# A helical minibinder against a DUF1499 protein

The target was a DUF1499 domain-containing protein from Bdellovibrionota, possibly a single domain of the full protein.

Target sequence: MVVRLFVLVIFNFKNAKKIFSSSPLLLLLLLTSCQGTPPTNLGVHDNKLRPCPDKPNCVVSYDFGEQKNFIEPIKSEEEPGRIKEKILGIVSKDKSAKIVEQNDTYLRAEYTSNLFKFVDDVEFWFGETGVVHFRSASRLGYSDLGANKDRIETIRFKFHQNDF

Its site combined largely hydrophobic N-terminal helices with two loops, N114 to F116 and L140 to L145. The starting design was a 92-residue minibinder with three helices.

Starting sequence: DEFLEEALKIALLALKKGMSEPEVERELGIAVDIFVEAIVEEFKEELEEEEEDDEEDEEEIEEEIKEFAKEMQKMMKEMMYQLLKLYKMLQQ

Co-folded model of the target and the binder:
Amino acid sequence: MVVRLFVLVIFNFKNAKKIFSSSPLLLLLLLTSCQGTPPTNLGVHDNKLRPCPDKPNCVVSYDFGEQKNFIEPIKSEEEPGRIKEKILGIVSKDKSAKIVEQNDTYLRAEYTSNLFKFVDDVEFWFGETGVVHFRSASRLGYSDLGANKDRIETIRFKFHQNDF
Amino acid sequence: DEFLEEALKIALLALKKGMSEPEVERELGIAVDIFVEAIVEEFKEELEEEEEDDEEDEEEIEEEIKEFAKEMQKMMKEMMYQLLKLYKMLQQ
């Protein structure tokens, strides 16, 4: 069974090669698709951020039961306006980040990579007292080599420095 | 093939211009993941055209394709990282 799948993938590699080799216009279209379109699993639903897909390129502050994507939320007893102010200050100083959506208890930024312009969506929800929830997810690919986790831990560190 | 070749060329230029090796390897790995996912999706479409009758077989086939895609991504990323190292050595 594995050998049959391997042989079939090799034959289909020939077809994919034809698709990707045709023209400079195709290369331009592939570059635009590297950004991805905003997925449908963004936003706050039932006072929670959505779970991660079954991929390691996403971290979320909820334990949706044995998911490997779980990372502890940011702890804060500050009011939502102060929390939002701190997060905006951190995110706005990052040249790769663009704030694309915000309200009194929610913030979303798009983080764009330097080389291929891949986009990660980073969300914060702080409508619940004592905690700042987050979700950091790549739109495309499978592995992020820890990029989303590293981003969140950097933001957690800066949030607790009280520089803002 | 040409997609990955262009991605490798872009990655080599980024290293030459001073982008860090870990950052370049991370982005190149994502490009490989996208390439493999496109191949696997085209392969799934061809399988659905040939075998359409049994939902239980479809679930087993889907899981096998998913596992194969993971192994292919791992293998191709390793190959691309080795090529990146080789080209870096030849330019020094």
């Amino acid at each position: 069974m594995v050998v049959r799948l391997f042989v079939l993938v090799i034959f289909n590699f020939k077809n994919a090669k034809k698709i990707f080799s045709s023209s400079p216009l195709l290369l331009l279209l592939l570059l635009t698709s590297c950004q991805g379109t905003p997925p449908t699993n963004l936003g706050v639903h039932d006072n929670k951020l959505r779970p991660c897909p079954d991929k390691p390129n996403c971290v979320v502050s909820y334990d949706f039961g044995e998911q490997k994507n779980f990372i502890e939320p940011i702890k804060s007893e500050e009011e939502p306006g102060r929390i939002k102010e701190k997060i905006l200050g951190i995110v706005s100083k990052d040249k790769s980040a663009k704030i694309v959506e915000q309200n009194d208890t929610y913030l979303r930024a798009e983080y764009t990579s330097n080389l291929f312009k891949f986009v990660d969506d980073v969300e914060f929800w702080f409508g619940e007292t004592g905690v700042v929830h987050f979700r950091s997810a790549s739109r495309l690919g499978y592995s992020d080599l820890g990029a989303n986790k590293d981003r969140i831990e950097t933001i957690r560190f800066k949030f607790h420095q009280n520089d803002f | 093939d040409e997609f990955l070749e262009e991605a490798l060329k872009i990655a080599l230029l980024a290293l030459k211009k001073g982008m860090s090796e870990p950052e370049v390897e991370r982005e190149l790995g994502i490009a490989v993941d996208i390439f493999v996912e496109a191949i696997v999706e085209e392969f799934k479409e061809e399988l659905e055209e040939e075998e359409e009758d049994d939902e239980e077989d479809e679930e087993e086939i889907e899981e096998e394709i998913k596992e194969f895609a993971k192994e292919m991504q791992k293998m191709m990323k390793e190959m691309m990282y080795q090529l990146l190292k080789l080209y870096k050595m030849l330019q020094q």

All structures and binding changes described here were predicted computationally, and none was confirmed by measurement. Each variant was built on, and compared with, the best design so far; replacements always refer to the binder.

## Contacts across the site

The A7E/E27K/F43Y variant seemed, in the prediction, to bind less strongly than the starting design. It had no reliable pose, so only the earlier contacts offered clues. Binder A7 had rested on target F116, and F43 against the target's N-terminal helix. Binder E27 had hydrogen-bonded to target S113 and the backbone of N114 to F116. Lysine cannot accept such bonds, and the other replacements brought polar groups to nonpolar surfaces, so any of them could have contributed.

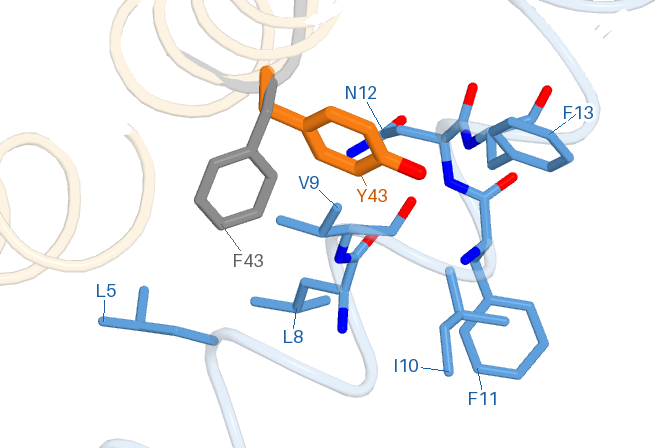
F43Y, laid onto the earlier pose, is shown with the old side chain gray, the new one orange and target residues, including L5, L8, V9 and N12, blue. In every panel, a dashed line is a polar contact in that particular model; only those that persist from model to model count as bonds in the text.

In this model, A14Y/L47H/E64V appeared to leave the binder no better or worse at binding. Tyrosine 14 packed on target L115, which alanine had only grazed, while positions 47 and 64 lost their contacts with target L8 and M1. The salt bridge from binder R26 to target D150 also disappeared. Gains and losses may have cancelled, and the starting design was retained.

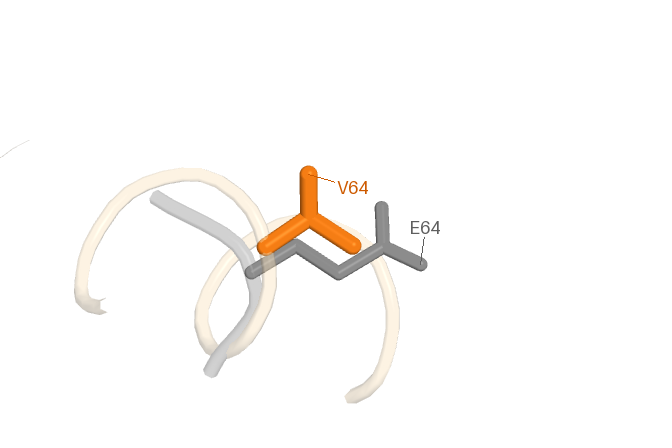
E64V is shown with the old binder laid onto the new pose and no target residue near enough to draw.

For this binder, D1E/K70L was predicted to help binding, and it became the best design so far. Position 1 lost its contact with target F13, while leucine 70 packed on target Y142 as lysine had. An uncharged side chain may suit that aromatic ring better, but the replacements were not tested separately, and the contacts showed no clear gain.

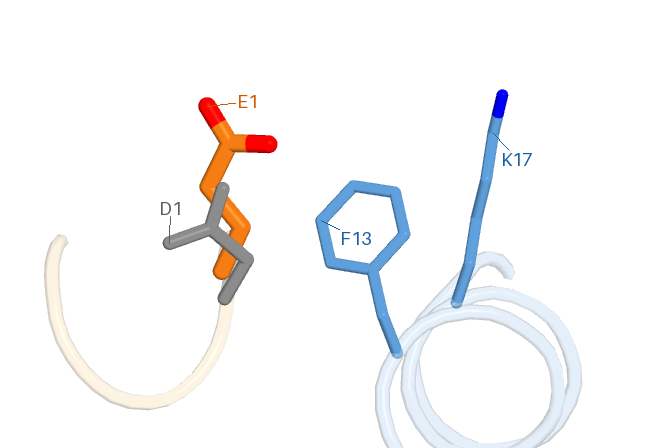
D1E is shown near target F13 and K17.

## The second helix and the target's loops

Under I30M/E42A, computed affinity fell sharply, and no pose could be assigned with confidence. Binder I30 had packed on target F118, and E42 on target N15 and I19. Flexible methionine may have fitted the ring less well than branched isoleucine, or alanine may have been too short to reach the target's helix.

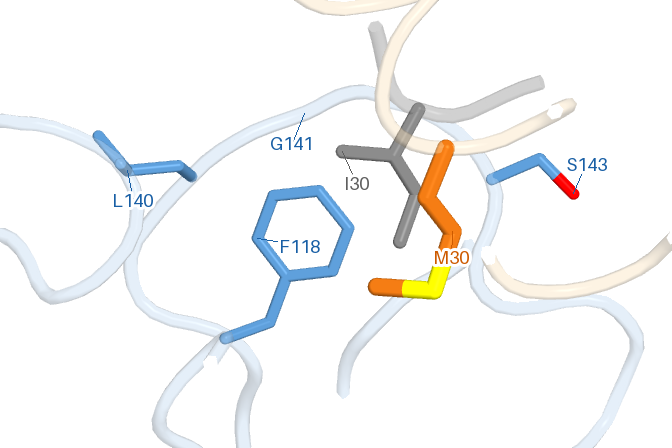
I30M is shown beside target F118, L140, G141 and S143.

The predicted effect of E27D/L28E/E46D on binding was a large reduction. The pose was again uncertain. Aspartate retains the charge of binder E27 but is one carbon shorter, and might not have reached the target's S113 to F116 segment. The variant also put a charge at position 28, which had brushed target F116, and shortened residue 46, which had lightly touched target N15.

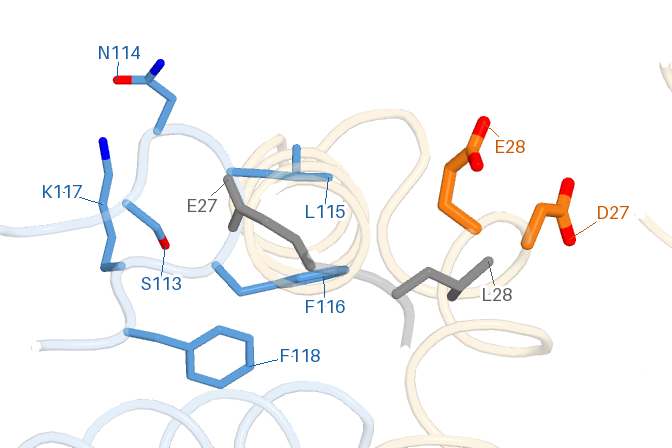
E27D/L28E, laid onto the earlier pose, is shown against target S113 to F118.

It seemed from the model that E23Q/L28I bound less strongly than the best design so far. Binder E23 had hydrogen-bonded to target N114, whereas glutamine made only glancing contact; position 28 stayed at the fringe of target F116. The pose shifted, and binder R26 left target L145 for D120 and S138. A carboxylate at 23 may help hold the helix in place, although the β-branched residue at 28 could also have disturbed it.

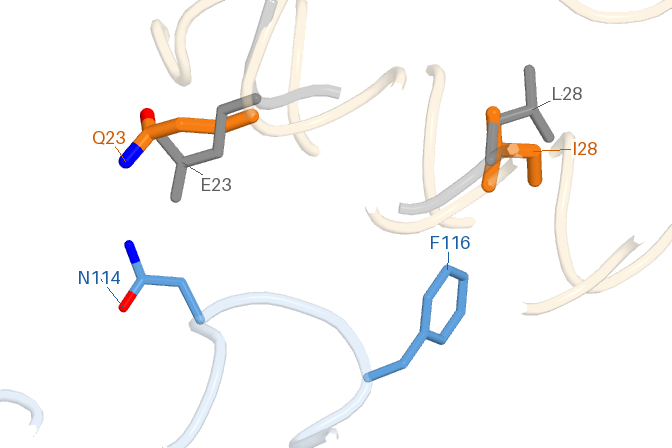
E23Q/L28I is shown with target N114 and F116.

In this model, I10F/E21Q/I34N appeared to leave the binder worse at binding, with no dependable pose. Binder I10 had packed on target L115 and F116, and I34 on target F118 and L140, while E21 had no lasting contact. Phenylalanine may have crowded the first patch, or polar asparagine may have covered the second poorly.

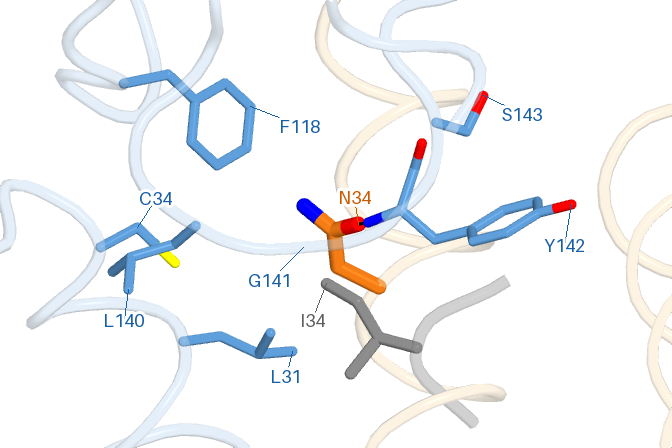
I34N is shown among target L31, F118, L140 and Y142.

## The binder's N-terminus and first helix

For this binder, E2S was predicted to help binding greatly, and it was carried forward. Glutamate had scarcely reached target F20, whereas serine packed against it. Binder F35 gained contact with target I19 and E64 with target M1, although the salt bridge from binder K66 to target D54 was lost. As the only change, E2S accounted for the gain, perhaps because a small, uncharged residue let the binder settle closer to a hydrophobic surface.

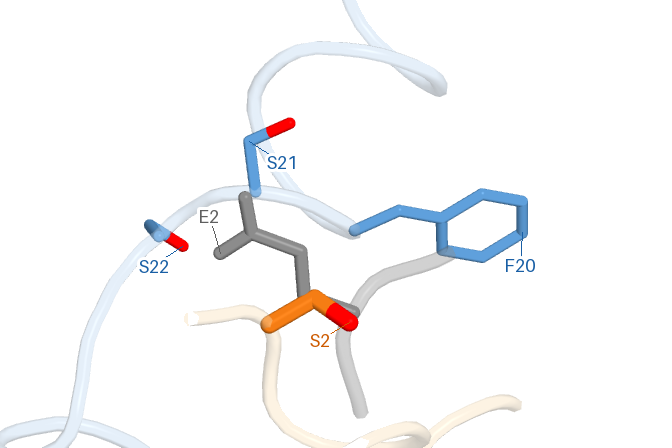
E2S is shown beside target F20, S21 and S22.

Under I10K/A11Y, modelled affinity dropped steeply. Lysine 10 still packed on target L115 and F116, but tyrosine 11 lost alanine's faint contact with L115, and binder F3 left target L27. Placing a charge against nonpolar side chains may have been costly even though contact persisted; the bulk of tyrosine was another possible cause.

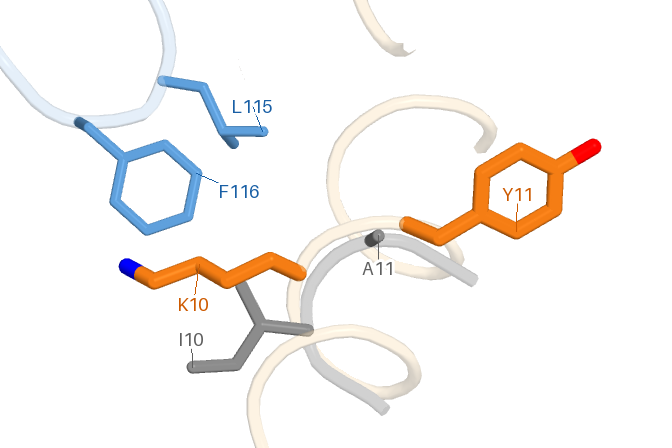
I10K/A11Y is shown with target L115 and F116.

The computed effect of A7V/K9E/A69G on binding was an improvement, making it the best design so far. Valine 7 packed on target F116, as alanine had, and plausibly covered more of the ring. Positions 9 and 69 made no steady target contact before or after, but the salt bridge from binder K66 to target D54 returned. The individual contributions remained unresolved.

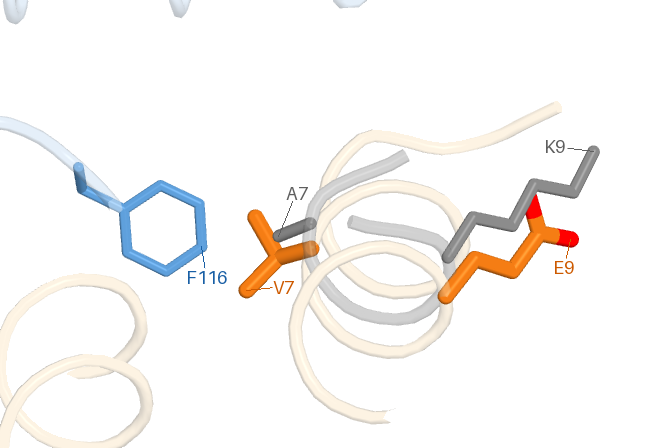
A7V/K9E is shown with target F116.

The I10M/E37D variant seemed, by prediction, to bind about as strongly as the best design so far, and was not adopted. Methionine 10 kept contact with target F116 but not L115. The shorter aspartate 37 lost the salt bridge to target K55, while binder I30 gained contact with target L140. This suggested that the salt bridge was dispensable and that position 10 could accept another flexible, nonpolar residue.

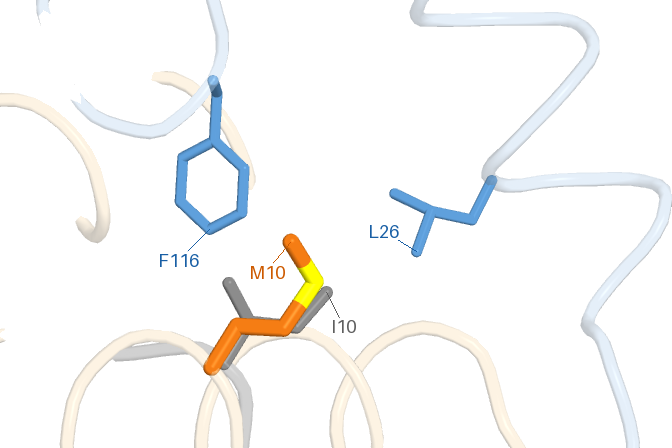
I10M is shown near target L26 and F116, with the old binder laid onto the new pose.

## The middle and end of the second helix

In this model, E46I appeared to make no appreciable difference to binding and was not kept. A hydrogen bond to target N15 gave way to marginal contact with target I19. That bond probably contributed little, as is common where water competes for polar groups.

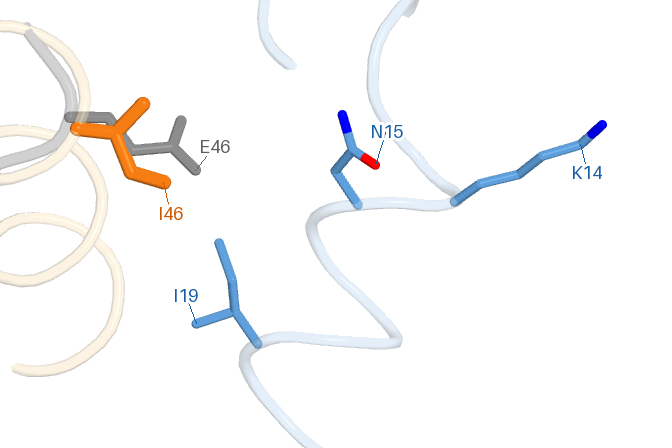
E46I is shown near target K14, N15 and I19.

For this binder, I30L/E46I/E50L was predicted to hinder binding severely, and its pose was unreliable. E46I alone had been neutral, and binder E50 had no steady target contact. Suspicion therefore fell on the fit of residue 30 against target F118, as with I30M/E42A, although an indirect effect of E50L could not be excluded.

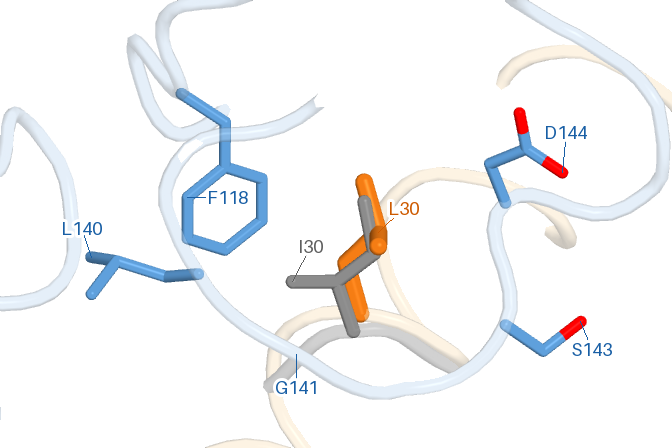
I30L is shown with target F118, L140, G141, S143 and D144.

Under V7I/D33M/E46S, predicted affinity went down markedly. Binder D33 had packed on target G141 and Y142 and hydrogen-bonded to the backbone of Y142 and S143. Methionine made no such bonds and lay against target S143 and L145 in a shifted pose. Position 7 also lost target F116, and position 46 lost target N15. Releasing the loop backbone was a plausible cause, but not the only one.

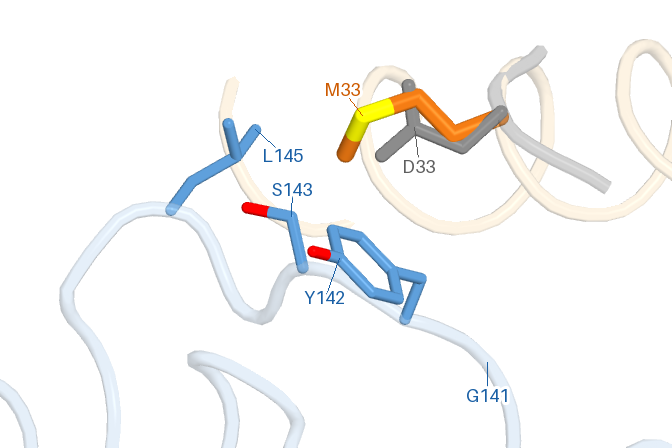
D33M is shown against target G141, Y142, S143 and L145.

The modelled effect of D33G/E37D on binding was a large reduction. Glycine 33 made no steady contact, and aspartate 37 traded the salt bridge with target K55 for a slight touch on Y142. The pose shifted, and binder I34 again lost target L140. Because E37D had been tolerated alongside I10M, the loss of D33 was the likelier explanation, perhaps compounded by glycine's tendency to weaken helices.

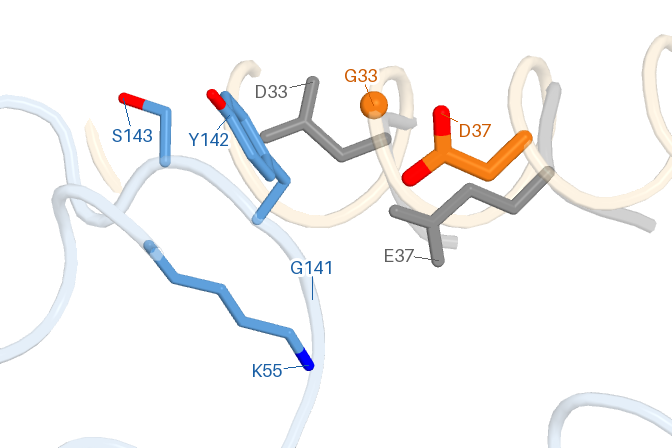
D33G/E37D is shown with target K55, G141, Y142 and S143.

## The assembled interface

The best design overall carried D1E/E2S/A7V/K9E/A69G/K70L. It was predicted to bind far better than the starting design, with a confidently modelled interface.

Final sequence: ESFLEEVLEIALLALKKGMSEPEVERELGIAVDIFVEAIVEEFKEELEEEEEDDEEDEEEIEEEIKEFGLEMQKMMKEMMYQLLKLYKMLQQ

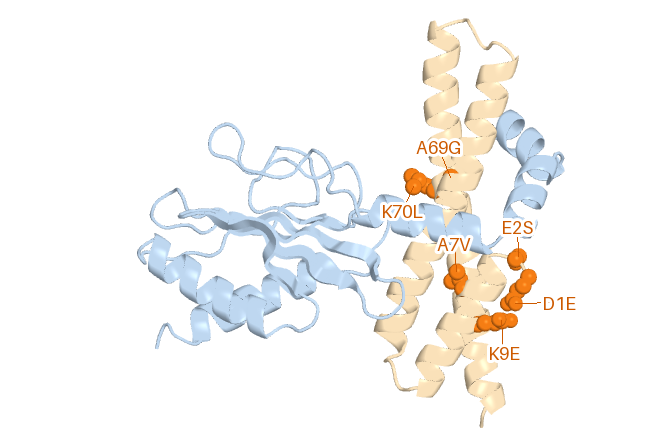
The final complex is shown with the target pale blue, the binder pale orange and the side chains that differ from the start as orange spheres.

The predictions favored a binder that covered the target's exposed hydrophobic residues and anchored both loops through their backbones. The packing came from binder V7 and I10 against target F116 and L115, I30 and I34 against F118, F43 against L5 and V9, and L70 against Y142. The anchors were binder E27 at the target's S113 to F116 segment and D33 at Y142 and S143, supported by E23 at N114. Most of these preferences were inferred from combined replacements; the clearest isolated one was for small, uncharged serine at binder position 2, beside target F20.

The bonds to target N15 and K55 appeared expendable. The predictions argued against charges facing target L115 and F116, against exchanging binder I30 even for similar nonpolar residues, and against shortening, reversing or removing the carboxylates that held the loop backbones.